# Tuning a nanobody against a DUF1775 protein

The target is a DUF1775 domain-containing protein from Tianweitania sediminis, and the sequence used here may be a single domain of it. The site combines several strands with a proline-bearing turn and an acidic loop that runs into a short helix.

Target: MLKLAAAAAMTAALMGQALAHVSIEPAEAPAESTYKGVLKVGHGCEGAATTSIRVQIPEGVIAVKPMPKAGWELSTKVESYSEPVRYYDQSLTEGVREIAWTGGKLPDDWYDEFVFRARLPKAEPGTVIRFPVVQDCEATTVRWIEVPAEGQDSHDLKEPAPEVTITPAAPHHH

Starting nanobody: EVQLVESGGGVVQPGGSLRLSCVASRIAFERATFAWYRQTPGNQRDWLATILKNGRTFYADSVKGRFTVSRDNAKNTVYLQMNSLRPEDTALYYCRDLNSDYWGQGTLVTVSS

Computed backbone of the complex, before any changes:
């Protein structure tokens, strides 16, 4: 019984590798809050080391500041917003829409995090914000970019985009 | 793949109560987030309440304290308990599966003397 349970646990762990997605935490956050987005990378691509993480910042997520990472080169792409967005006393018309950490080496057996700060949009509680990620490895690329079609459950996707569920905005304290 | 069927709507007097049901035809109901909305003619659908997969709930100010959303994962059902109903609560009520972005067809609630 105990040895069979250990074998079952080992089998479950191997099956779980197919579900170890690049994800983001916190998985829930208040509308219009300052958000510390932590991209979690738990393994490489088919055993190969991760050399690049690129994340797309969705429309409505603003004031983006990526965190530098030792051993990686950090770059951003700035693009125009479709509509001006109010941020404190400013009306922002453009901002960071892509962050890339490149030129590093994260072995498959190791875990690491890639971090940025941003302000989340106004949205109804339960709205899902998605952050598509492209993970480059030494030999292959995994694209965590899938979004469910109407009627499709996001939990059934093989390579889903990392998601954050919006919760109610905190009361304004100004 | 996902179908939502609301029921329990009807005519009720002001101050009355009504319980709406939303039966979801889907796999892994317990991993989904659901919300209730309502719509009056000529207006956008208004968000009322959300129940997350972990059971946490959120309410619009207009219904907080009067409406309660709940779920029964064993029955694949989401409920909206509506108390202290007012004429302005008259509307077509929808449930929505936020994971699949599917809507039900709606159930009509009329609050009238």
């Amino acid at each position: 019984m105990l040895k069979l349970a250990a074998a079952a646990a080992m089998t479950a762990a191997l099956m779980g590798q197919a579900l170890a997605h690049v994800s983001i935490e916190p998985a829930e956050a208040p509308a219009e809050s300052t958000y510390k987005g932590v991209l979690k990378v738990g393994h490489g691509c088919e055993g190969a080391a991760t050399t690049s993480i690129r994340v797309q910042i969705p429309e409505g997520v603003i004031a983006v500041k990526p965190m530098p990472k030792a051993g990686w080169e950090l770059s951003t792409k700035v693009e125009s917003y479709s509509e001006p967005v109010r941020y404190y006393d400013q009306s922002l018309t453009e901002g960071v829409r892509e962050i890339a950490w490149t030129g590093g080496k994260l072995p498959d057996d190791w875990y690491d995090e890639f971090v940025f700060r941003a302000r989340l949009p106004k949205a109804e509680p339960g709205t899902v914000i998605r952050f598509p990620v492209v993970q480059d490895c030494e030999a292959t690329t995994v694209r965590w970019i899938e979004v469910p079609a109407e009627g499709q459950d996001s939990h059934d996707l093989k390579e889903p985009a990392p998601e954050v569920t919006i919760t109610p905005a905190a009361p304004h304290h100004h | 793949e996902v179908q939502l069927v609301e029921s329990g709507g009807g005519v009720v007097q002001p101050g009355g109560s009504l319980r709406l049901s939303c039966v979801a035809s889907r796999i892994a109901f317990e991993r989904a987030t659901f919300a209730w909305y309502r719509q009056t003619p000529g207006n956008q659908r208004d968000w009322l309440a959300t129940i997350l997969k972990n059971g946490r709930t959120f309410y619009a100010d207009s219904v907080k304290g009067r409406f309660t959303v709940s779920r029964d994962n064993a029955k694949n059902t989401v409920y909206l308990q509506m108390n202290s109903l007012r004429p302005e609560d008259t509307a077509l009520y929808y449930c929505r599966d936020l994971n699949s972005d599917y809507w039900g067809q709606g159930t009509l609630v009329t609050v009238s003397s």

Every structure and outcome here is a model prediction, and experiments might show something different. Residues are numbered sequentially along each chain, not by an antibody scheme. Each mutant is built on the best design so far, called the template, and compared with it.

## R26L + F58E

Binder R26, in CDR1, forms a salt bridge with target D153, while F58, in CDR2, rests on target P125, T167 and P168. The mutant underperforms badly in silico, with no reliable pose. Losing the charge pair could be responsible, as could putting a carboxylate where an aromatic ring covered prolines.

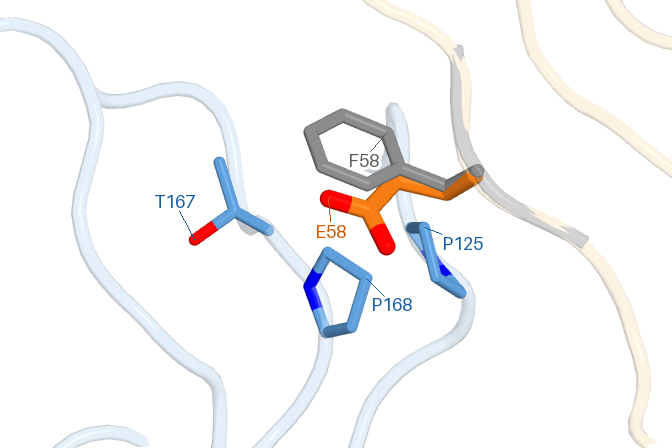
F58E, laid onto the earlier design's pose near target P125, T167 and P168, with the old side chain gray, the new one orange and target residues blue. Dashes in these pictures mark polar contacts in a single prediction; the discussion ignores those that don't recur across predictions.

## L98M + N99M

In CDR3, L98 lies against target G126, and N99 only grazes target P148, Q152, S154 and H155. This pair outperforms the template in silico by a wide margin and replaces it.

M98 reaches both G126 and T127 on the target, and M99 makes a backbone hydrogen bond to target R130. Flexible methionine may follow the strand better than branched leucine, though this mutant cannot divide the credit.

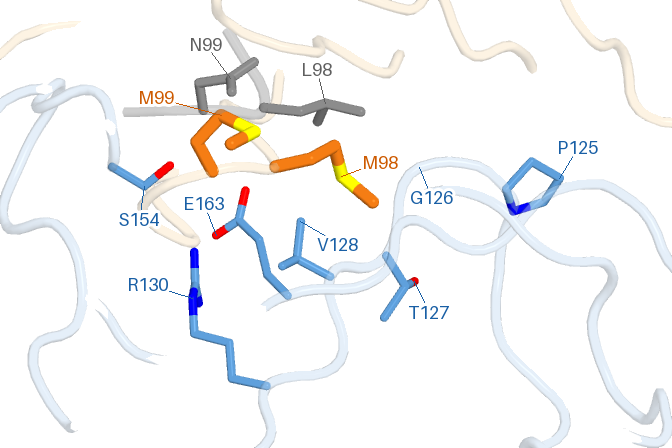
L98M + N99M beside target G126, T127 and R130.

## T50H + R56K

CDR2's T50 packs against target P125 and hydrogen-bonds to its backbone. R56 pairs with target E28. In silico, the mutant falls far short and has no dependable pose. Histidine may be too bulky for threonine's spot, and lysine keeps arginine's charge without its reach or forked hydrogen bonding.

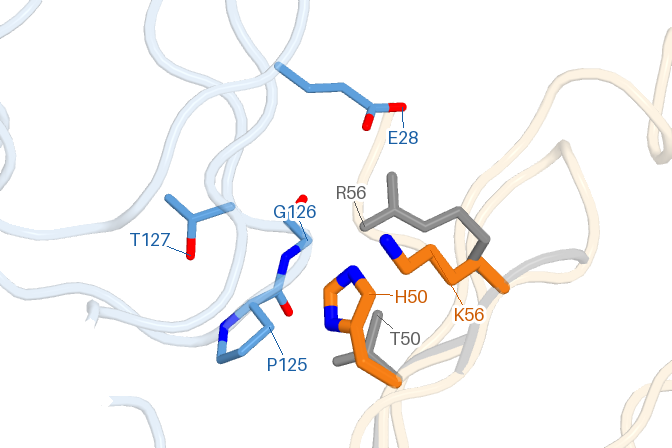
T50H + R56K, laid onto the earlier design's pose near target E28 and P125.

## R31N + M99L

In the template, CDR1's R31 just brushes target D153, and M99 has its backbone bond to target R130. Predicted performance is about level, so the template stays. N31 packs and hydrogen-bonds with D153, and L99 trades the R130 bond for contact with D153 too. Gains and losses may cancel.

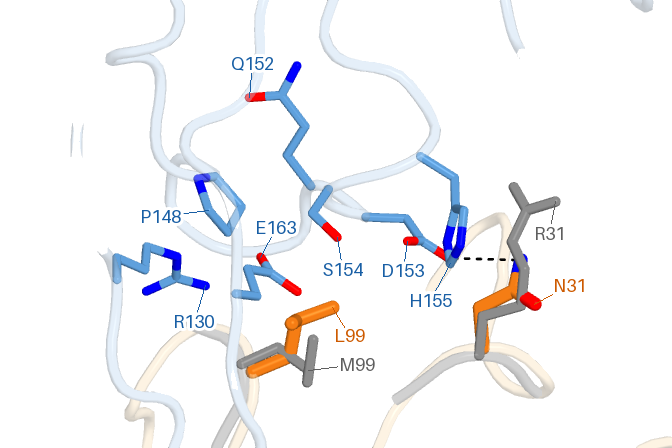
R31N + M99L near target R130 and D153.

## R31L + S100I

R31 again starts with little contact, while CDR3's S100 touches target E150 and hydrogen-bonds to the backbone of target G151. The mutant roughly ties in silico and is not kept. L31 finds no steady partner, and I100 settles on target P148, where nonpolar packing may offset the lost hydrogen bond.

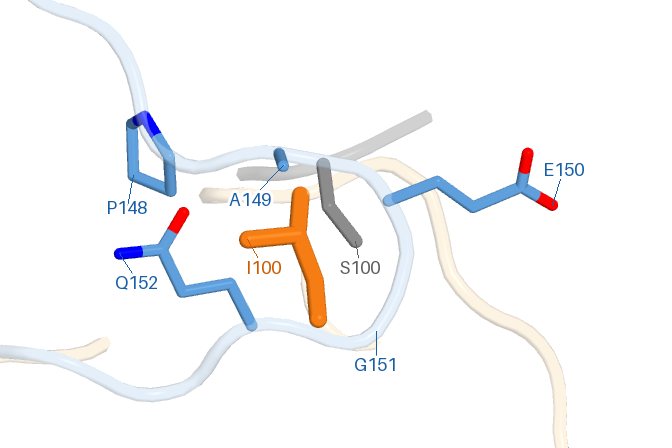
S100I beside target P148, E150 and G151.

## T33Y + S100N

T33, in CDR1, barely reaches target G126, and S100 holds target E150 and G151. Together the substitutions underperform in silico.

Y33 spreads over target G126, V128 and T165, and R31 picks up target H155, but N100 only skims the loop. Asparagine supplies neither serine's bond nor isoleucine's packing, which may explain the decline, although the bulky tyrosine could also contribute.

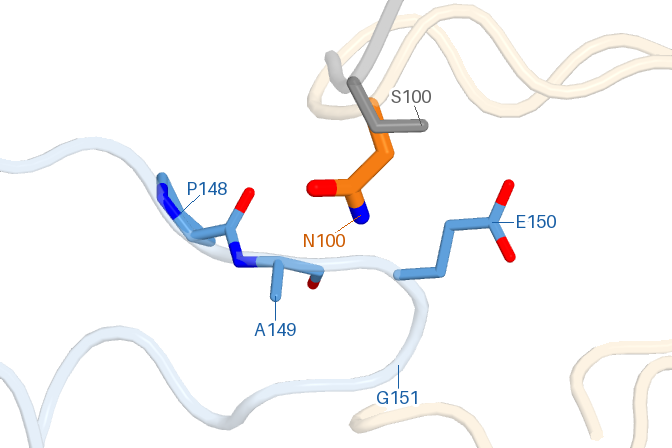
S100N near target P148, A149 and G151.

## T50V + F58P

Binder T50 and F58 share target P125, with F58 also covering target T167 and P168. Here the result is severe underperformance in silico, and the pose is uncertain. Valine has threonine's shape but no hydroxyl, while proline removes the aromatic face and may distort the binder's strand. Either could undo the hold on P125.

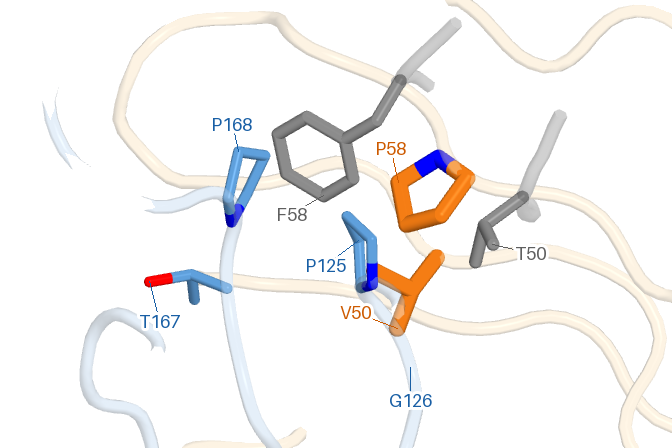
T50V + F58P near target P125, T167 and P168.

## D97R + M98E

CDR3's D97 hardly touches target G151, whereas M98 packs along target G126 and T127. The template comes out far ahead in silico.

The pose shifts. R97 meets G151 and L52 meets target T165, but E98 has no stable contact, framework W47 leaves target E124, and M99 loses target R130. A carboxylate is probably a poor fit for the patch that methionine covered, though the charge reversal next door may also matter.

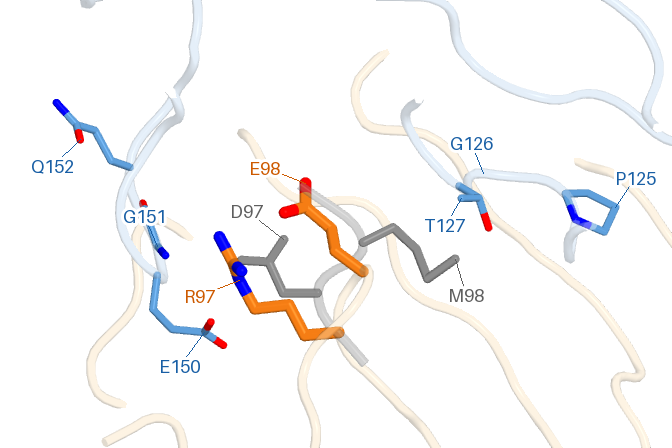
D97R + M98E near target G126, T127 and G151.

## A28T + T57P

Binder A28, in CDR1, sits at the fringe of target D153, and CDR2's T57 has no steady target contact. The mutant outperforms in silico and becomes the template.

T28 hydrogen-bonds to D153 through both backbone and side chain, and packs against target H155. R31 also gains H155, and S100 gains target P148. A hydroxyl beside an aspartate is a plausible reason for the gain. P57 stays off the target, so any effect it has would be indirect.

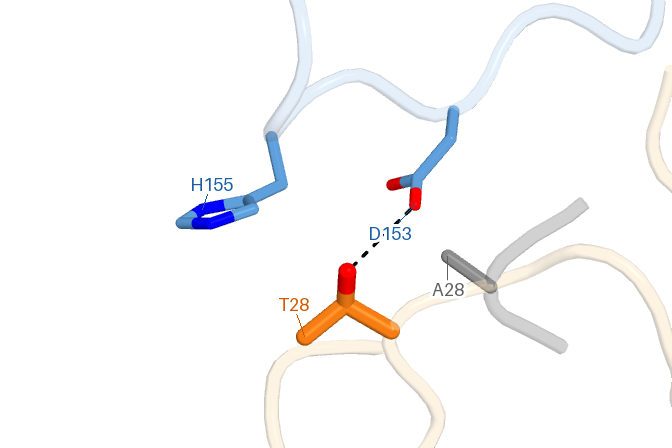
A28T beside target D153 and H155.

## F58Y + M99N

F58 covers target P125, T167 and P168, and M99 bonds to target R130. In silico there is little to choose between mutant and template, and the template is retained.

Y58 keeps the same partners, suggesting that the aromatic ring is what counts. N99 preserves the backbone bond, although S100 loses target P148. Since this restores the original asparagine at little apparent cost, M98 looks the likelier source of the earlier gain.

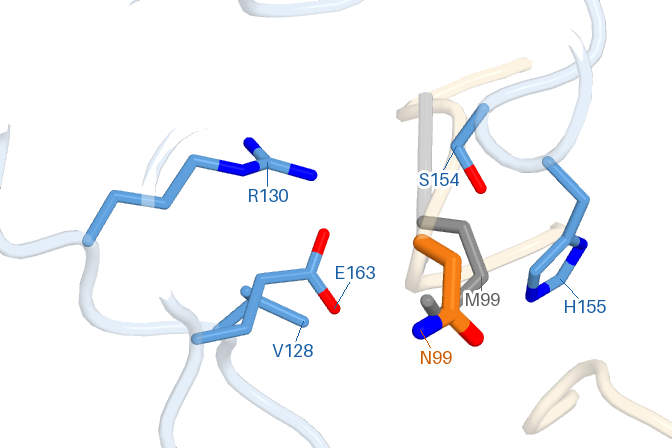
M99N near target R130, S154 and H155.

## A32K + L52M

CDR1's A32 has no steady partner, and CDR2's L52 only grazes target E28 and T165. Outperforming the template in silico, this mutant takes its place.

K32 hydrogen-bonds to the backbone of target G151 and Q152 and lies against target D153. M52 now packs on E28 and T165. Elsewhere, I27 meets G151 and R31 forms salt bridges with target D153 and D156, while T28 and V2 lose their hydrogen bonds to that loop. Both substitutions seem to close gaps, with lysine's charge suiting the acidic surroundings, and neither can be credited alone.

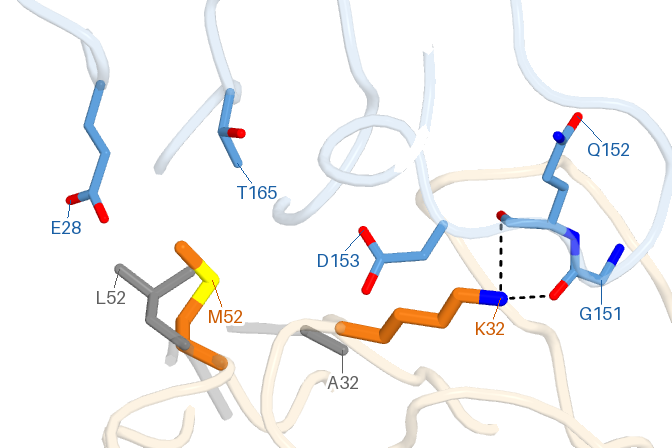
A32K + L52M with target E28, G151, Q152, D153 and T165.

## T33L + Y102R

T33 is barely in contact with target G126, and CDR3's Y102 leans on target E150. This combination underperforms in silico.

L33 packs on G126 and R102 forms a salt bridge with E150. However, R31 loses target D156, and K32 loses its bond to target G151 and its contact with target D153. The new contacts may come at the expense of CDR1's fit.

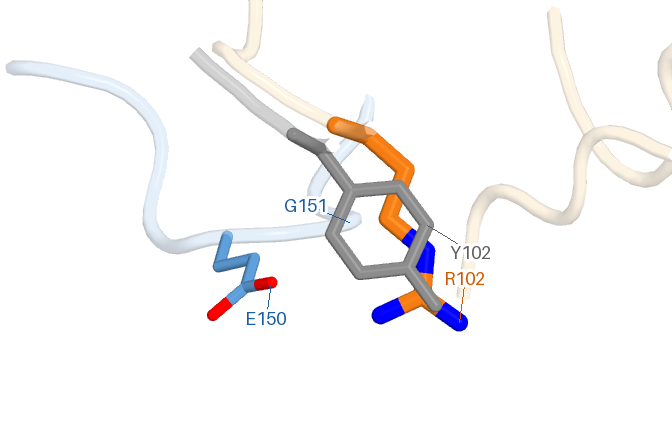
Y102R beside target E150 and G151.

## R56Y + R96E

Each binder arginine forms a salt bridge, R56 with target E28 and CDR3's R96 with target E124. Performance in silico drops steeply, and no trustworthy pose emerges. Both charge pairs are removed, and E96 would probably repel E124.

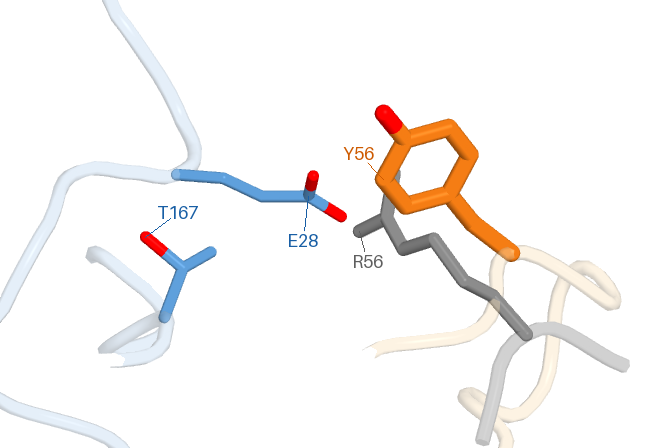
R56Y near target E28 and T167.

## T28Y + R56Y

Binder T28 now simply packs against target D153, while R56 pairs with target E28. The mutant heavily underperforms in silico.

Y28 touches target Q152 and D153, and R31 adds packing on D153. But Y56 has no steady contact, M52 comes off target E28, and M99 leaves target D153 and S154. Every mutant lacking R56 has fared far worse, which points to its salt bridge, although it was never changed alone.

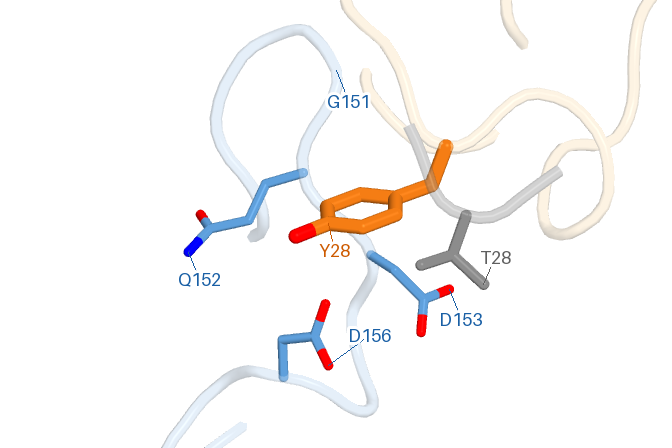
T28Y near target Q152 and D153.

## M99H + S100T

M99 bonds to target R130 and packs against target D153 and S154. S100 touches target P148, E150 and G151, hydrogen-bonding to the last. The mutant trails the template in silico.

H99 keeps only the backbone bond, and T100 only P148. K32 also loses its bond to G151, though R31 gains packing on D153. A looser fit along the acidic loop is the likely cause.

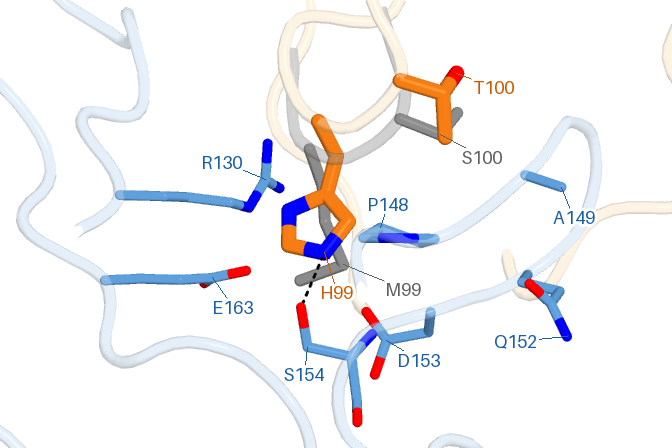
M99H + S100T near target R130, P148, D153 and S154.

## What this target wants

The best design carries A28T + A32K + L52M + T57P + L98M + N99M. It far outperforms the starting nanobody in silico, with a confidently predicted interface.

Final nanobody: EVQLVESGGGVVQPGGSLRLSCVASRITFERKTFAWYRQTPGNQRDWLATIMKNGRPFYADSVKGRFTVSRDNAKNTVYLQMNSLRPEDTALYYCRDMMSDYWGQGTLVTVSS

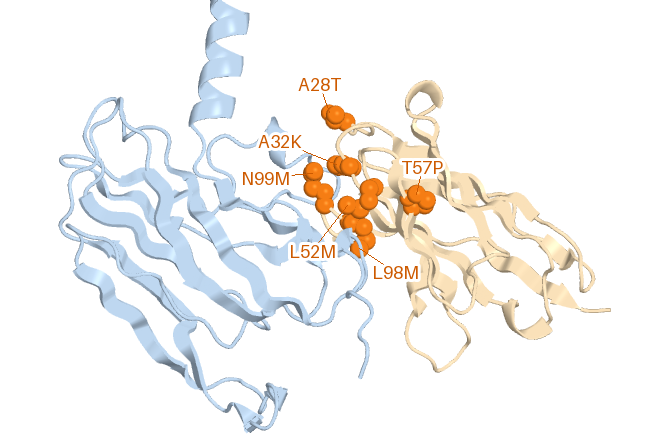
The final complex, with the target pale blue, the binder pale orange and side chains that differ from the start as orange spheres.

Around target P125, the predictions favor a small hydroxyl residue at binder position 50 and an aromatic ring, phenylalanine or tyrosine, at 58. Framework Y37 and W47 support this patch through target E124. Arginines at 56 and 96 answer target E28 and E124, and methionines at 52 and 98 fit against the strands.

Along the target's acidic loop and helix, the predictions favor T28 and K32, with serine at 100 and tyrosine at 102. Position 31 tolerated substitution before its salt bridges formed, and position 99, which bonds through its backbone, accepts methionine, leucine or asparagine.

Since substitutions came in pairs, the warnings are inferences. Avoid glutamate at 58, 96 or 98, replacing T50 or R56, and enlarging T33. A new contact is no guarantee of better predicted binding when it displaces others.